User: The site on bacterial dihydrofolate reductase poses a mixed chemical problem: greasy side chains sit beside arginines and aspartates, with loop backbone exposed between them. A binder has to satisfy all three. Here are the two sequences.
Target, dihydrofolate reductase: MTISMIAAMARNRVIGRDGQLPWSLPDDMAHFMKHTRGHAVIMGRRTFDTLDGPLTNRNNIILTRQRHLAVDGATIVHTLDQAIAAAGDDDEPFIAGGEDIYRLALPRADRIYLTVVHASPNGDTRFPPFDASDWQIVENIHHPTDDRHTHAFDFLTYQRIDRRH
Starting binder: MLTPEQDARLRALRTDIVAARKDMGGKNANKMLLRMYAIQLSVETPEGYKALKAAKEKILAEEEAKVAAKKKR

This is the structural model for those sequences.
């Protein structure tokens, strides 16, 4: 099992403002769809609320402190261990945010798919800082801005360097 | 109602709109994608958001009709 995080962040690590993404990047949306299709997607309640119901073609897992929440088409869990267990035999469950869920999952993550958007907007949520010396960049693809994208950005893939034995 | 320029820009995203609907499901991505397209088209008013939503659903309906016609061949 590879535990992956997937996020888009600005250069100042902002990932949202008032529960919204401050950019429009169709090819980053395609990148998200490509990687997560057929997998568990673990998200917090605030991130789930930015959708309009569960994502199809995915095992939707909502990690929340709310004890009596029920959502058709999603599994509700209350700890990261429960979220990983709810992924079942999935070989690559995805952590898809928000800020608190990324922070909680970062110590357990084996891989980070990180889109770095060439912007520095104001925002109220940020991707957690992580020690780059613990990670190897295995992919770094620049995407220029164009008439379909509000910003240029980079697709980075970080692979965790072998943990202490 | 969207301006002719806004409508043309939305239709230039036709392939992206269809791919997201197919991959993530009908209403599931509508809220997030509507916000993305509103940013891209500089839609700022409630009336503009309503028009954007209607135009997006029209594009999806047109593409579904094309798929149905192809399967009859």
């Amino acid at each position: 099992m590879t535990i992956s995080m997937i996020a888009a962040m600005a250069r100042n690590r902002v990932i949202g403002r008032d529960g919204q993404l401050p950019w429009s990047l169709p090819d980053d949306m395609a990148h998200f769809m490509k990687h997560t299709r057929g997998h568990a997607v673990i998200m917090g309640r605030r991130t789930f609320d930015t959708l309009d119901g569960p994502l199809t073609n995915r095992n939707n897992i909502i990690l929340t402190r709310q004890r009596h929440l029920a959502v058709d088409g999603a599994t509700i869990v209350h700890t990261l261990d429960q979220a990983i267990a709810a992924a079942g035999d999935d070989d690559e469950p995805f952590i898809a945010g928000g800020e608190d869920i990324y922070r909680l999952a970062l110590p357990r993550a084996d891989r980070i798919y990180l889109t770095v958007v060439h912007a520095s907007p104001n925002g109220d949520t940020r991707f957690p800082p992580f020690d780059a010396s613990d990670w190897q960049i295995v992919e770094n693809i620049h995407h220029p801005t164009d008439d379909r994208h509000t910003h240029a950005f980079d697709f980075l893939t970080y692979q965790r360097i072998d943990r202490r034995h | 109602m969207l301006t002719p320029e806004q409508d043309a820009r939305l239709r230039a995203l036709r392939t992206d709109i269809v791919a997201a609907r197919k991959d993530m499901g009908g209403k599931n991505a509508n809220k997030m994608l509507l916000r993305m397209y509103a940013i891209q088209l500089s839609v700022e008013t409630p009336e503009g958001y309503k028009a954007l939503k209607a135009a997006k659903e029209k594009i999806l309906a047109e593409e579904e009709a094309k798929v149905a016609a192809k399967k009859k061949r």
What holds them together at the outset?

Model: Two binder helices do most of the work. On helix 1, Met24 packs on target Met29, Met33 and Leu55, while Asp23 forms salt bridges with target Arg37 and Arg58, and Asp16 forms one with target Arg148. On helix 2, Ile39 packs on target Pro22 and Trp23. Each verdict on binding below rests on a computed estimate of the interface, and the structures are modelled too; nothing is measured.

User: The first candidate is Leu13→Phe/Tyr49→Lys. How does it fare?

Model: It is predicted to be harmful, so the start remains the baseline. Leu13, on helix 1, packs on target Arg148; Phe13 keeps that contact and adds target Pro26, but Asp16 loses its own packing on Pro26. Perhaps the larger ring crowds its neighbor. Position 49, on helix 3, has no steady target contact either way.

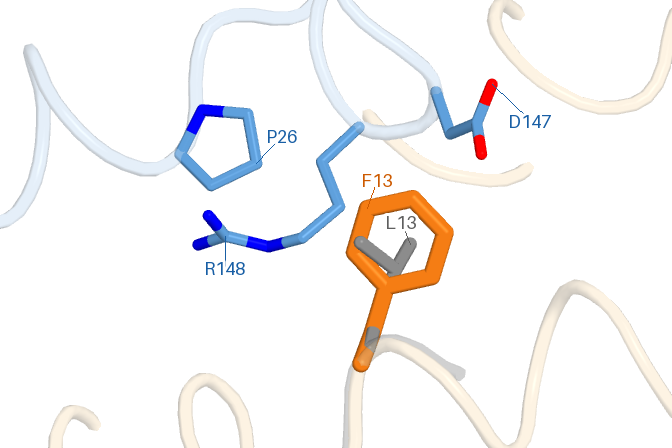
Leu13→Phe on the binder, old side chain gray and new one orange, with target Pro26, Asp147 and Arg148 in blue. Only one of the repeated predictions is pictured each time, with dashes for its possible hydrogen bonds; the text goes by what most predictions agree on, which may be fewer bonds.

User: Next, Gln40→Phe/Ser42→Gly, on the starting design?

Model: This pair is predicted to be very helpful, and both changes enter the baseline. On helix 2, Gln40 hydrogen-bonds to target Ser24 and to the backbone of Arg148. Phe40 gives those up and packs on target Asp147 and Arg148 instead. A likely reason is that the ring offers more nonpolar surface to the long arginine side chain. Position 42, in a loop, touches nothing steadily before or after, though its share in the gain can't be separated.

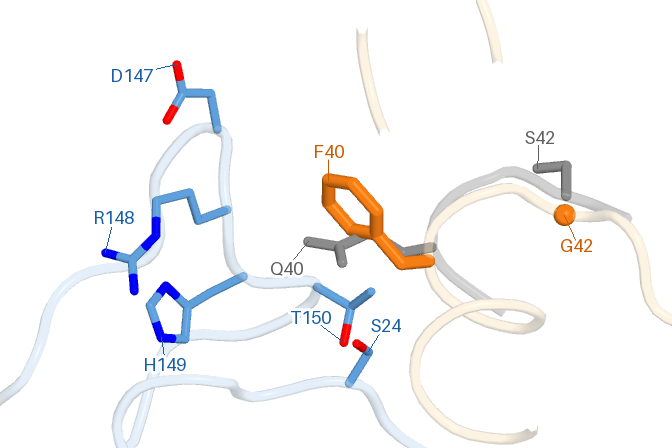
Gln40→Phe/Ser42→Gly on the binder, near target Ser24, Asp147, Arg148, His149 and Thr150.

User: With Phe40 and Gly42 in place, what about Ala19→Trp/Met24→Tyr?

Model: Together they are predicted to be severely harmful, and the baseline stays. Met24 packs on a greasy cluster of target Met29, Phe32, Met33 and Leu55, and its backbone bonds to target Thr56. Ala19 sits at the edge, near target Met33. The model settles on no reliable placement for the variant, so there are no new contacts to interpret. Two bulky aromatic rings may simply be too much for this helix face.

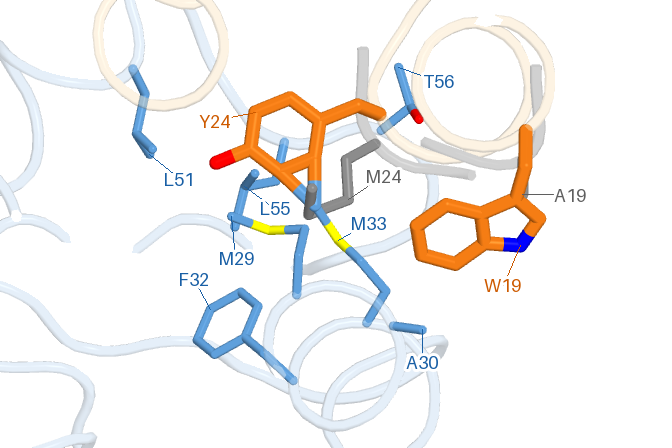
Ala19→Trp/Met24→Tyr on the binder, near target Met29, Ala30, Phe32, Met33, Leu51, Leu55 and Thr56.

User: And Ala29→Met/Tyr37→Phe?

Model: A large loss is expected: the pair is predicted to be harmful, and it is set aside. Loop residue Ala29 has only a marginal contact with target Asp52, and Met29 on the binder has none. Position 37, on helix 2, stays at the fringe of target Ser24. Elsewhere, Ala20 loses target Met33 and Met24 loses target Met29, so part of the greasy contact goes. The contacts don't show which change causes this.

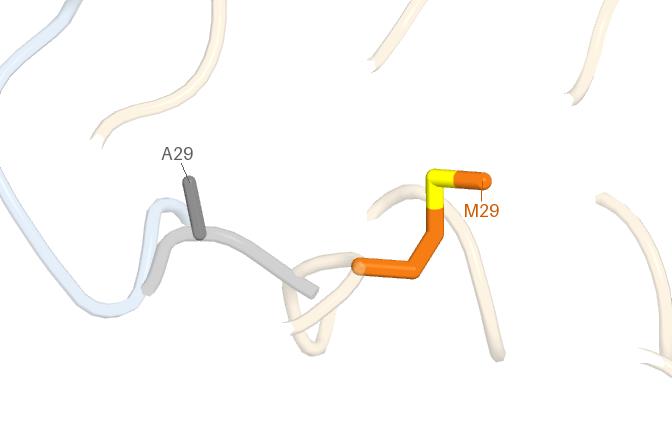
Ala29→Met on the binder, with the old binder laid onto the new pose; no target residue lies close enough to be drawn.

User: Then Ala29→Phe/Met32→Asp?

Model: The prediction is again strongly harmful, leaving the baseline alone. Met32, on helix 2, packs on target Leu21, Met29 and Leu51. Asp32 would put a negative charge among those nonpolar side chains, which plausibly costs binding. No trustworthy pose emerges, however, and Phe29 came along too, so the blame can't be assigned.

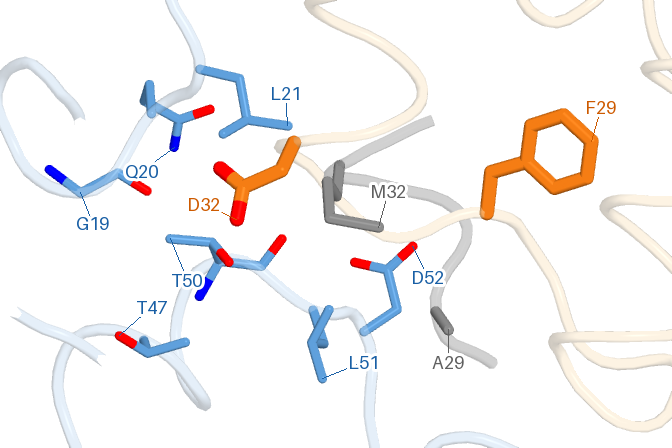
Ala29→Phe/Met32→Asp on the binder, laid onto the earlier design's pose, near target Gly19, Gln20, Leu21, Thr47, Thr50, Leu51 and Asp52.

User: Consider Lys22→Leu/Asn28→Gln.

Model: That candidate is predicted to be harmful, and neither change is kept. Asn28, in the loop between the helices, packs on target Asp52; Gln28 loses that contact, perhaps because its longer side chain fits less well. Lys22 only grazes target Thr56 and Asn57, and Leu22 only Asn57. New contacts from Asn30 to target Leu51 and from Arg35 to target Gln20 do not make up the difference.

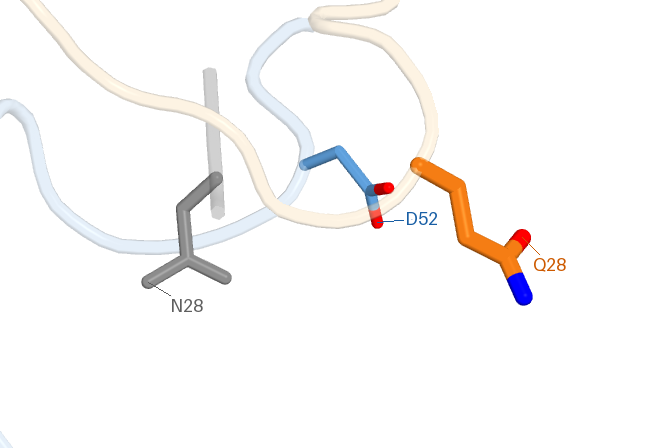
Asn28→Gln on the binder, with the old binder laid onto the new pose, near target Asp52.

User: What does Ala20→Arg/Ile39→Glu do?

Model: It is predicted to be severely harmful, so the baseline holds. Ala20 packs on target Met33, and Ile39 on target Pro22 and Trp23. Arg20 instead hydrogen-bonds to target Gln20 and to the backbone of Leu21 and Trp23, while Glu39 has no steady contact. Trading two nonpolar residues for charged ones probably weakens the greasy packing. The whole binder also shifts, so the effects can't be pinned to single positions.

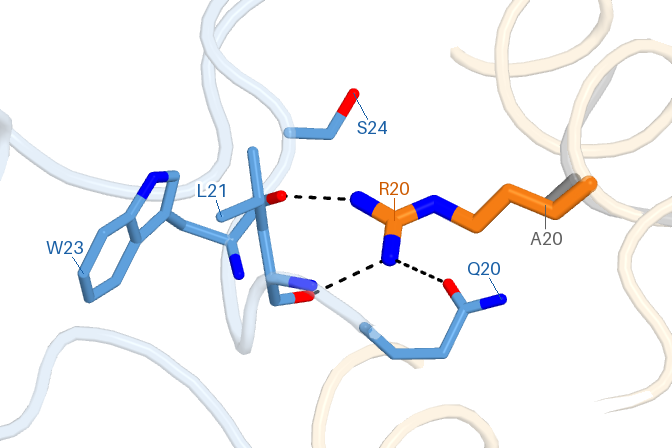
Ala20→Arg on the binder, with the old binder laid onto the new pose, near target Gln20, Leu21, Trp23 and Ser24.

User: Now Asp23→Glu/Phe40→Ile?

Model: Predicted to be harmful by a wide margin, it leaves the baseline as it was. Glu23 keeps the salt bridges to target Arg37 and Arg58, but the backbone there no longer bonds to target Asn57 and Arg58. Ile40 leaves target Asp147 and Arg148 for Ser24 and Pro26. Ile lacks the broad flat ring of Phe, which may matter beside Arg148, but the two changes can't be told apart.

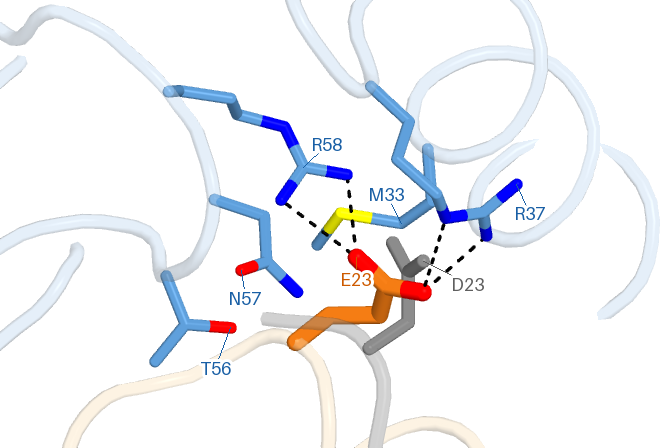
Asp23→Glu on the binder, near target Met33, Arg37, Thr56, Asn57 and Arg58.

User: And Asp16→Glu/Phe40→Tyr?

Model: This one, too, is predicted to be highly harmful and is not carried forward. Asp16 forms a salt bridge with target Arg148 despite the like charge of nearby target Asp27. Glu16 keeps the charge but is longer, and Tyr40 keeps the ring but adds a polar group. With no dependable pose, the contacts can't say which matters.

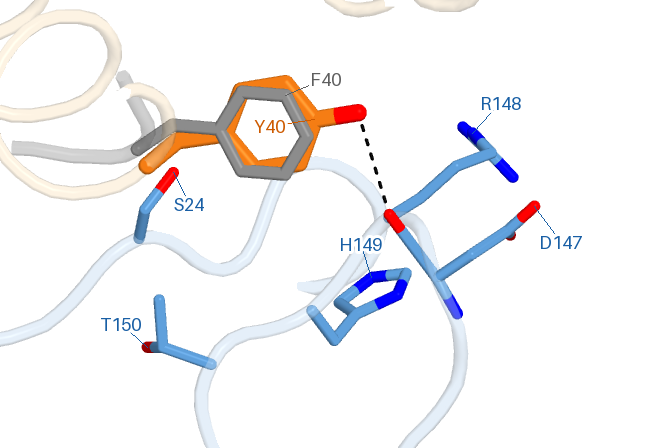
Phe40→Tyr on the binder, near target Ser24, Asp147, Arg148, His149 and Thr150.

User: How about Ala12→Ile/Ile39→Val?

Model: The combination is predicted to be helpful, and both changes join the baseline. Ala12, on helix 1, barely reaches target Arg148, whereas Ile12 packs on target Asp147, probably because it is larger. Val39 keeps target Trp23 and swaps Pro22 for Ser24. Asn28 loses its packing on target Asp52, evidently a tolerable cost. Neither change is tested alone.

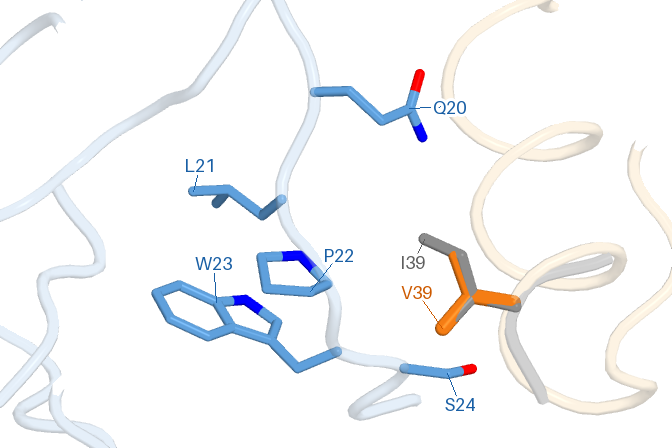
Ile39→Val on the binder, near target Gln20, Leu21, Pro22, Trp23 and Ser24.

User: With Ile12 and Val39 now present, try Leu13→Phe/Leu60→Val.

Model: It is predicted to be very harmful, and the baseline keeps Leu13. Phe13 holds target Arg148 and gains Pro26, but neighboring Ile12 loses target Asp147, possibly pushed aside by the bulkier ring. Met32 also loses its backbone bond with target Thr50. Position 60, on helix 3, has no steady target contact in either form.

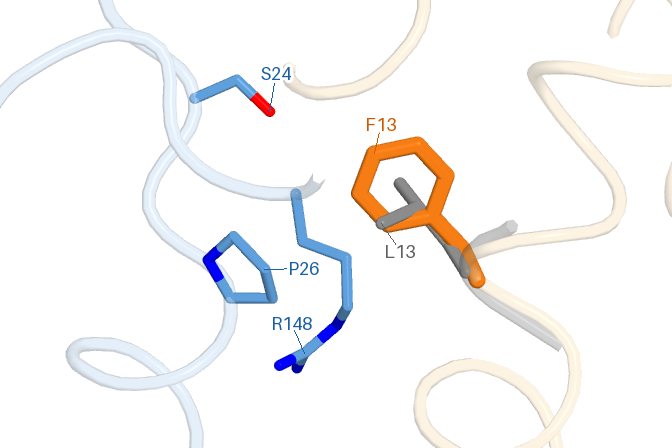
Leu13→Phe on the binder, near target Ser24, Pro26 and Arg148.

User: Does Leu13→Phe/Lys72→Arg behave differently?

Model: No, this version is also predicted to be very harmful, and it is dropped. Phe13 makes the same contacts, and Ile12 again lets go of target Asp147. Gains appear elsewhere: Gly25's backbone bonds to target Thr56, and Met36 packs on target Pro26. They do not rescue the candidate. Position 72, on helix 3, is away from the target, and its change keeps the positive charge.

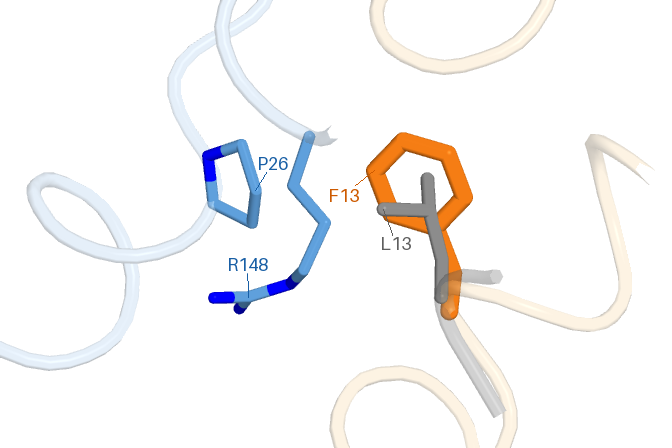
Leu13→Phe on the binder, near target Pro26 and Arg148.

User: And Leu13→Phe/Val67→Ala?

Model: Once more the pair is predicted to be strongly harmful, with the baseline unchanged. The contacts shift just as they do with Arg72, including the loss between Ile12 and target Asp147. Position 67, also on helix 3, makes no steady target contact. Since Phe13 is the shared element across different partners, it is the likelier culprit, though it is never tested alone.

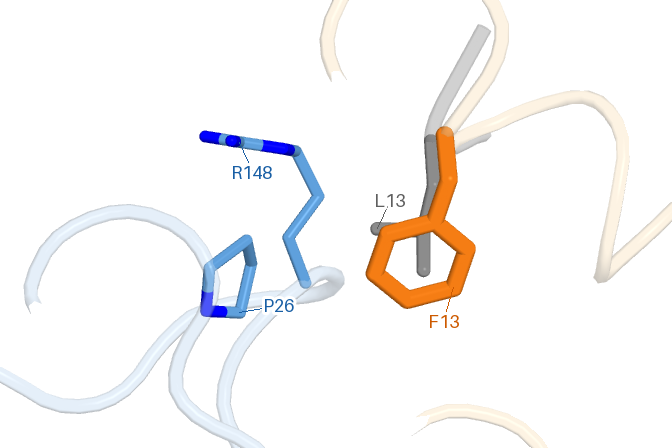
Leu13→Phe on the binder, with target Pro26 and Arg148 drawn.

User: Next is Gly26→Val/Met36→Arg.

Model: Predicted to be harmful, it does not displace the baseline. Met36, on helix 2, packs on target Ser24 and Met29. Arg36 keeps Ser24 and the backbone bond there, but exchanges Met29 for Leu21; a charged side chain is probably a poorer partner for this greasy area. Val26, in the loop, loses a faint contact with target Thr56, and Met24 nearby loses target Phe32, so either change could contribute.

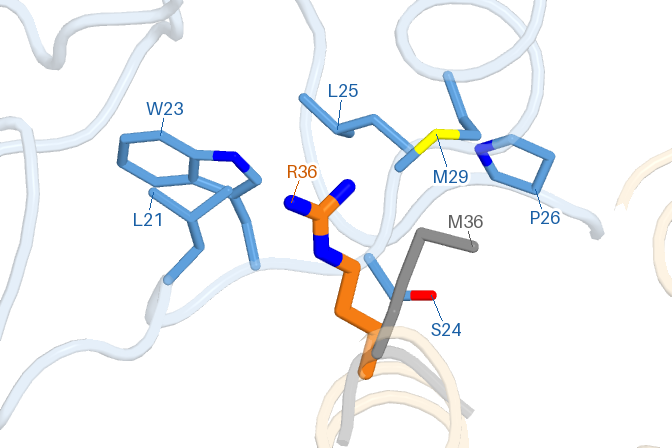
Met36→Arg on the binder, near target Leu21, Trp23, Ser24, Leu25, Pro26 and Met29.

User: What of Leu13→Ile/Phe40→Met?

Model: The pair is predicted to be severely harmful, and the baseline remains. Ile13 still packs on target Arg148. Met40 also holds Arg148 but trades target Asp147 for Thr150. Lys31 loses its hydrogen bond to the backbone of target Asp49, and Met32 its backbone bond with Thr50. Nonpolar character alone seems not to be enough at these positions, but the contacts don't fully explain so large a drop.

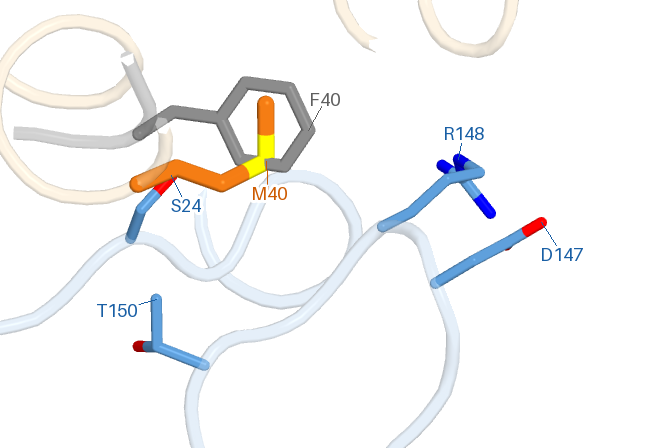
Phe40→Met on the binder, near target Ser24, Asp147, Arg148 and Thr150.

User: And Ile12→Leu/Met24→Ile?

Model: Harmless is the prediction: it comes out about level, so the baseline is kept. Leu12 still packs on target Asp147. Ile24 holds target Met33 and Leu55 but loses Met29 and Phe32, along with one of two backbone bonds to Thr56. Both replacements are nonpolar and of similar size, which may be why so little changes.

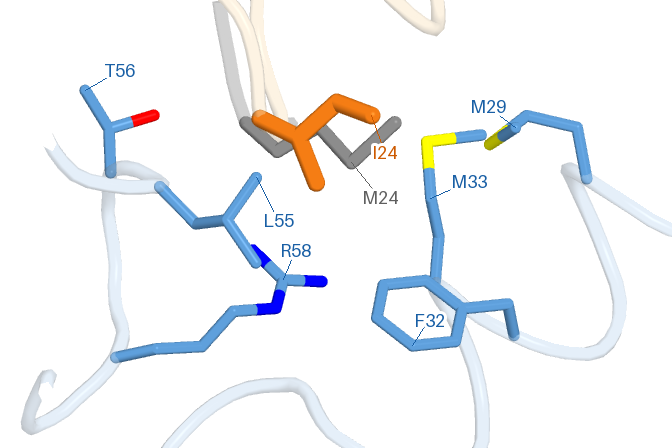
Met24→Ile on the binder, near target Met29, Phe32, Met33, Leu55, Thr56 and Arg58.

User: Which design stands as the overall best?

Model: The baseline with Ile12, Val39, Phe40 and Gly42, which is predicted to bind far better than the start.
Best binder: MLTPEQDARLRILRTDIVAARKDMGGKNANKMLLRMYAVFLGVETPEGYKALKAAKEKILAEEEAKVAAKKKR

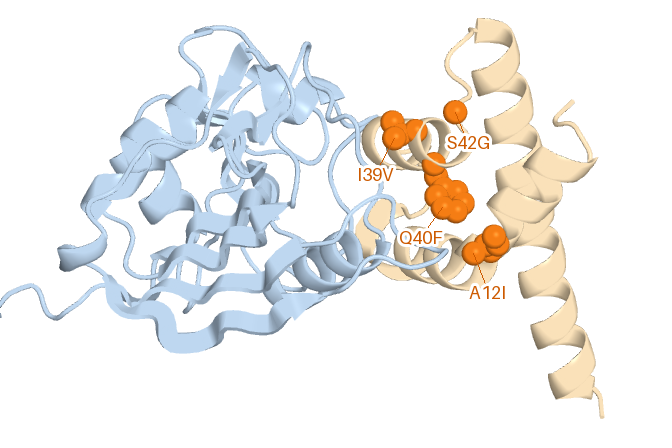
The whole final complex, target pale blue and binder pale orange, with the side chains that differ from the start shown as orange spheres.

User: So what does this target want from a binder?

Model: The predictions favor nonpolar side chains over the greasy patch. Met24 serves target Met29, Phe32, Met33 and Leu55, and Ile seems tolerated there; Met32 and Met36 extend the packing, and small Ala20 fits against Met33. Position 39 suits a modest nonpolar residue such as Val beside target Trp23. Around target Asp147 and Arg148, Phe40 looks best, with Ile or Leu at 12 and Leu at 13. Asp16 and Asp23 supply negative charge for target Arg148, Arg37 and Arg58, and lengthening either to Glu accompanies a large predicted loss.

What to avoid is charge in the greasy patch, as at 20, 32, 36 and 39, and extra bulk at 13. Most of these warnings come from paired changes, so they are leads rather than rules; the case against Phe13 is firmest, since it fares poorly with four different partners.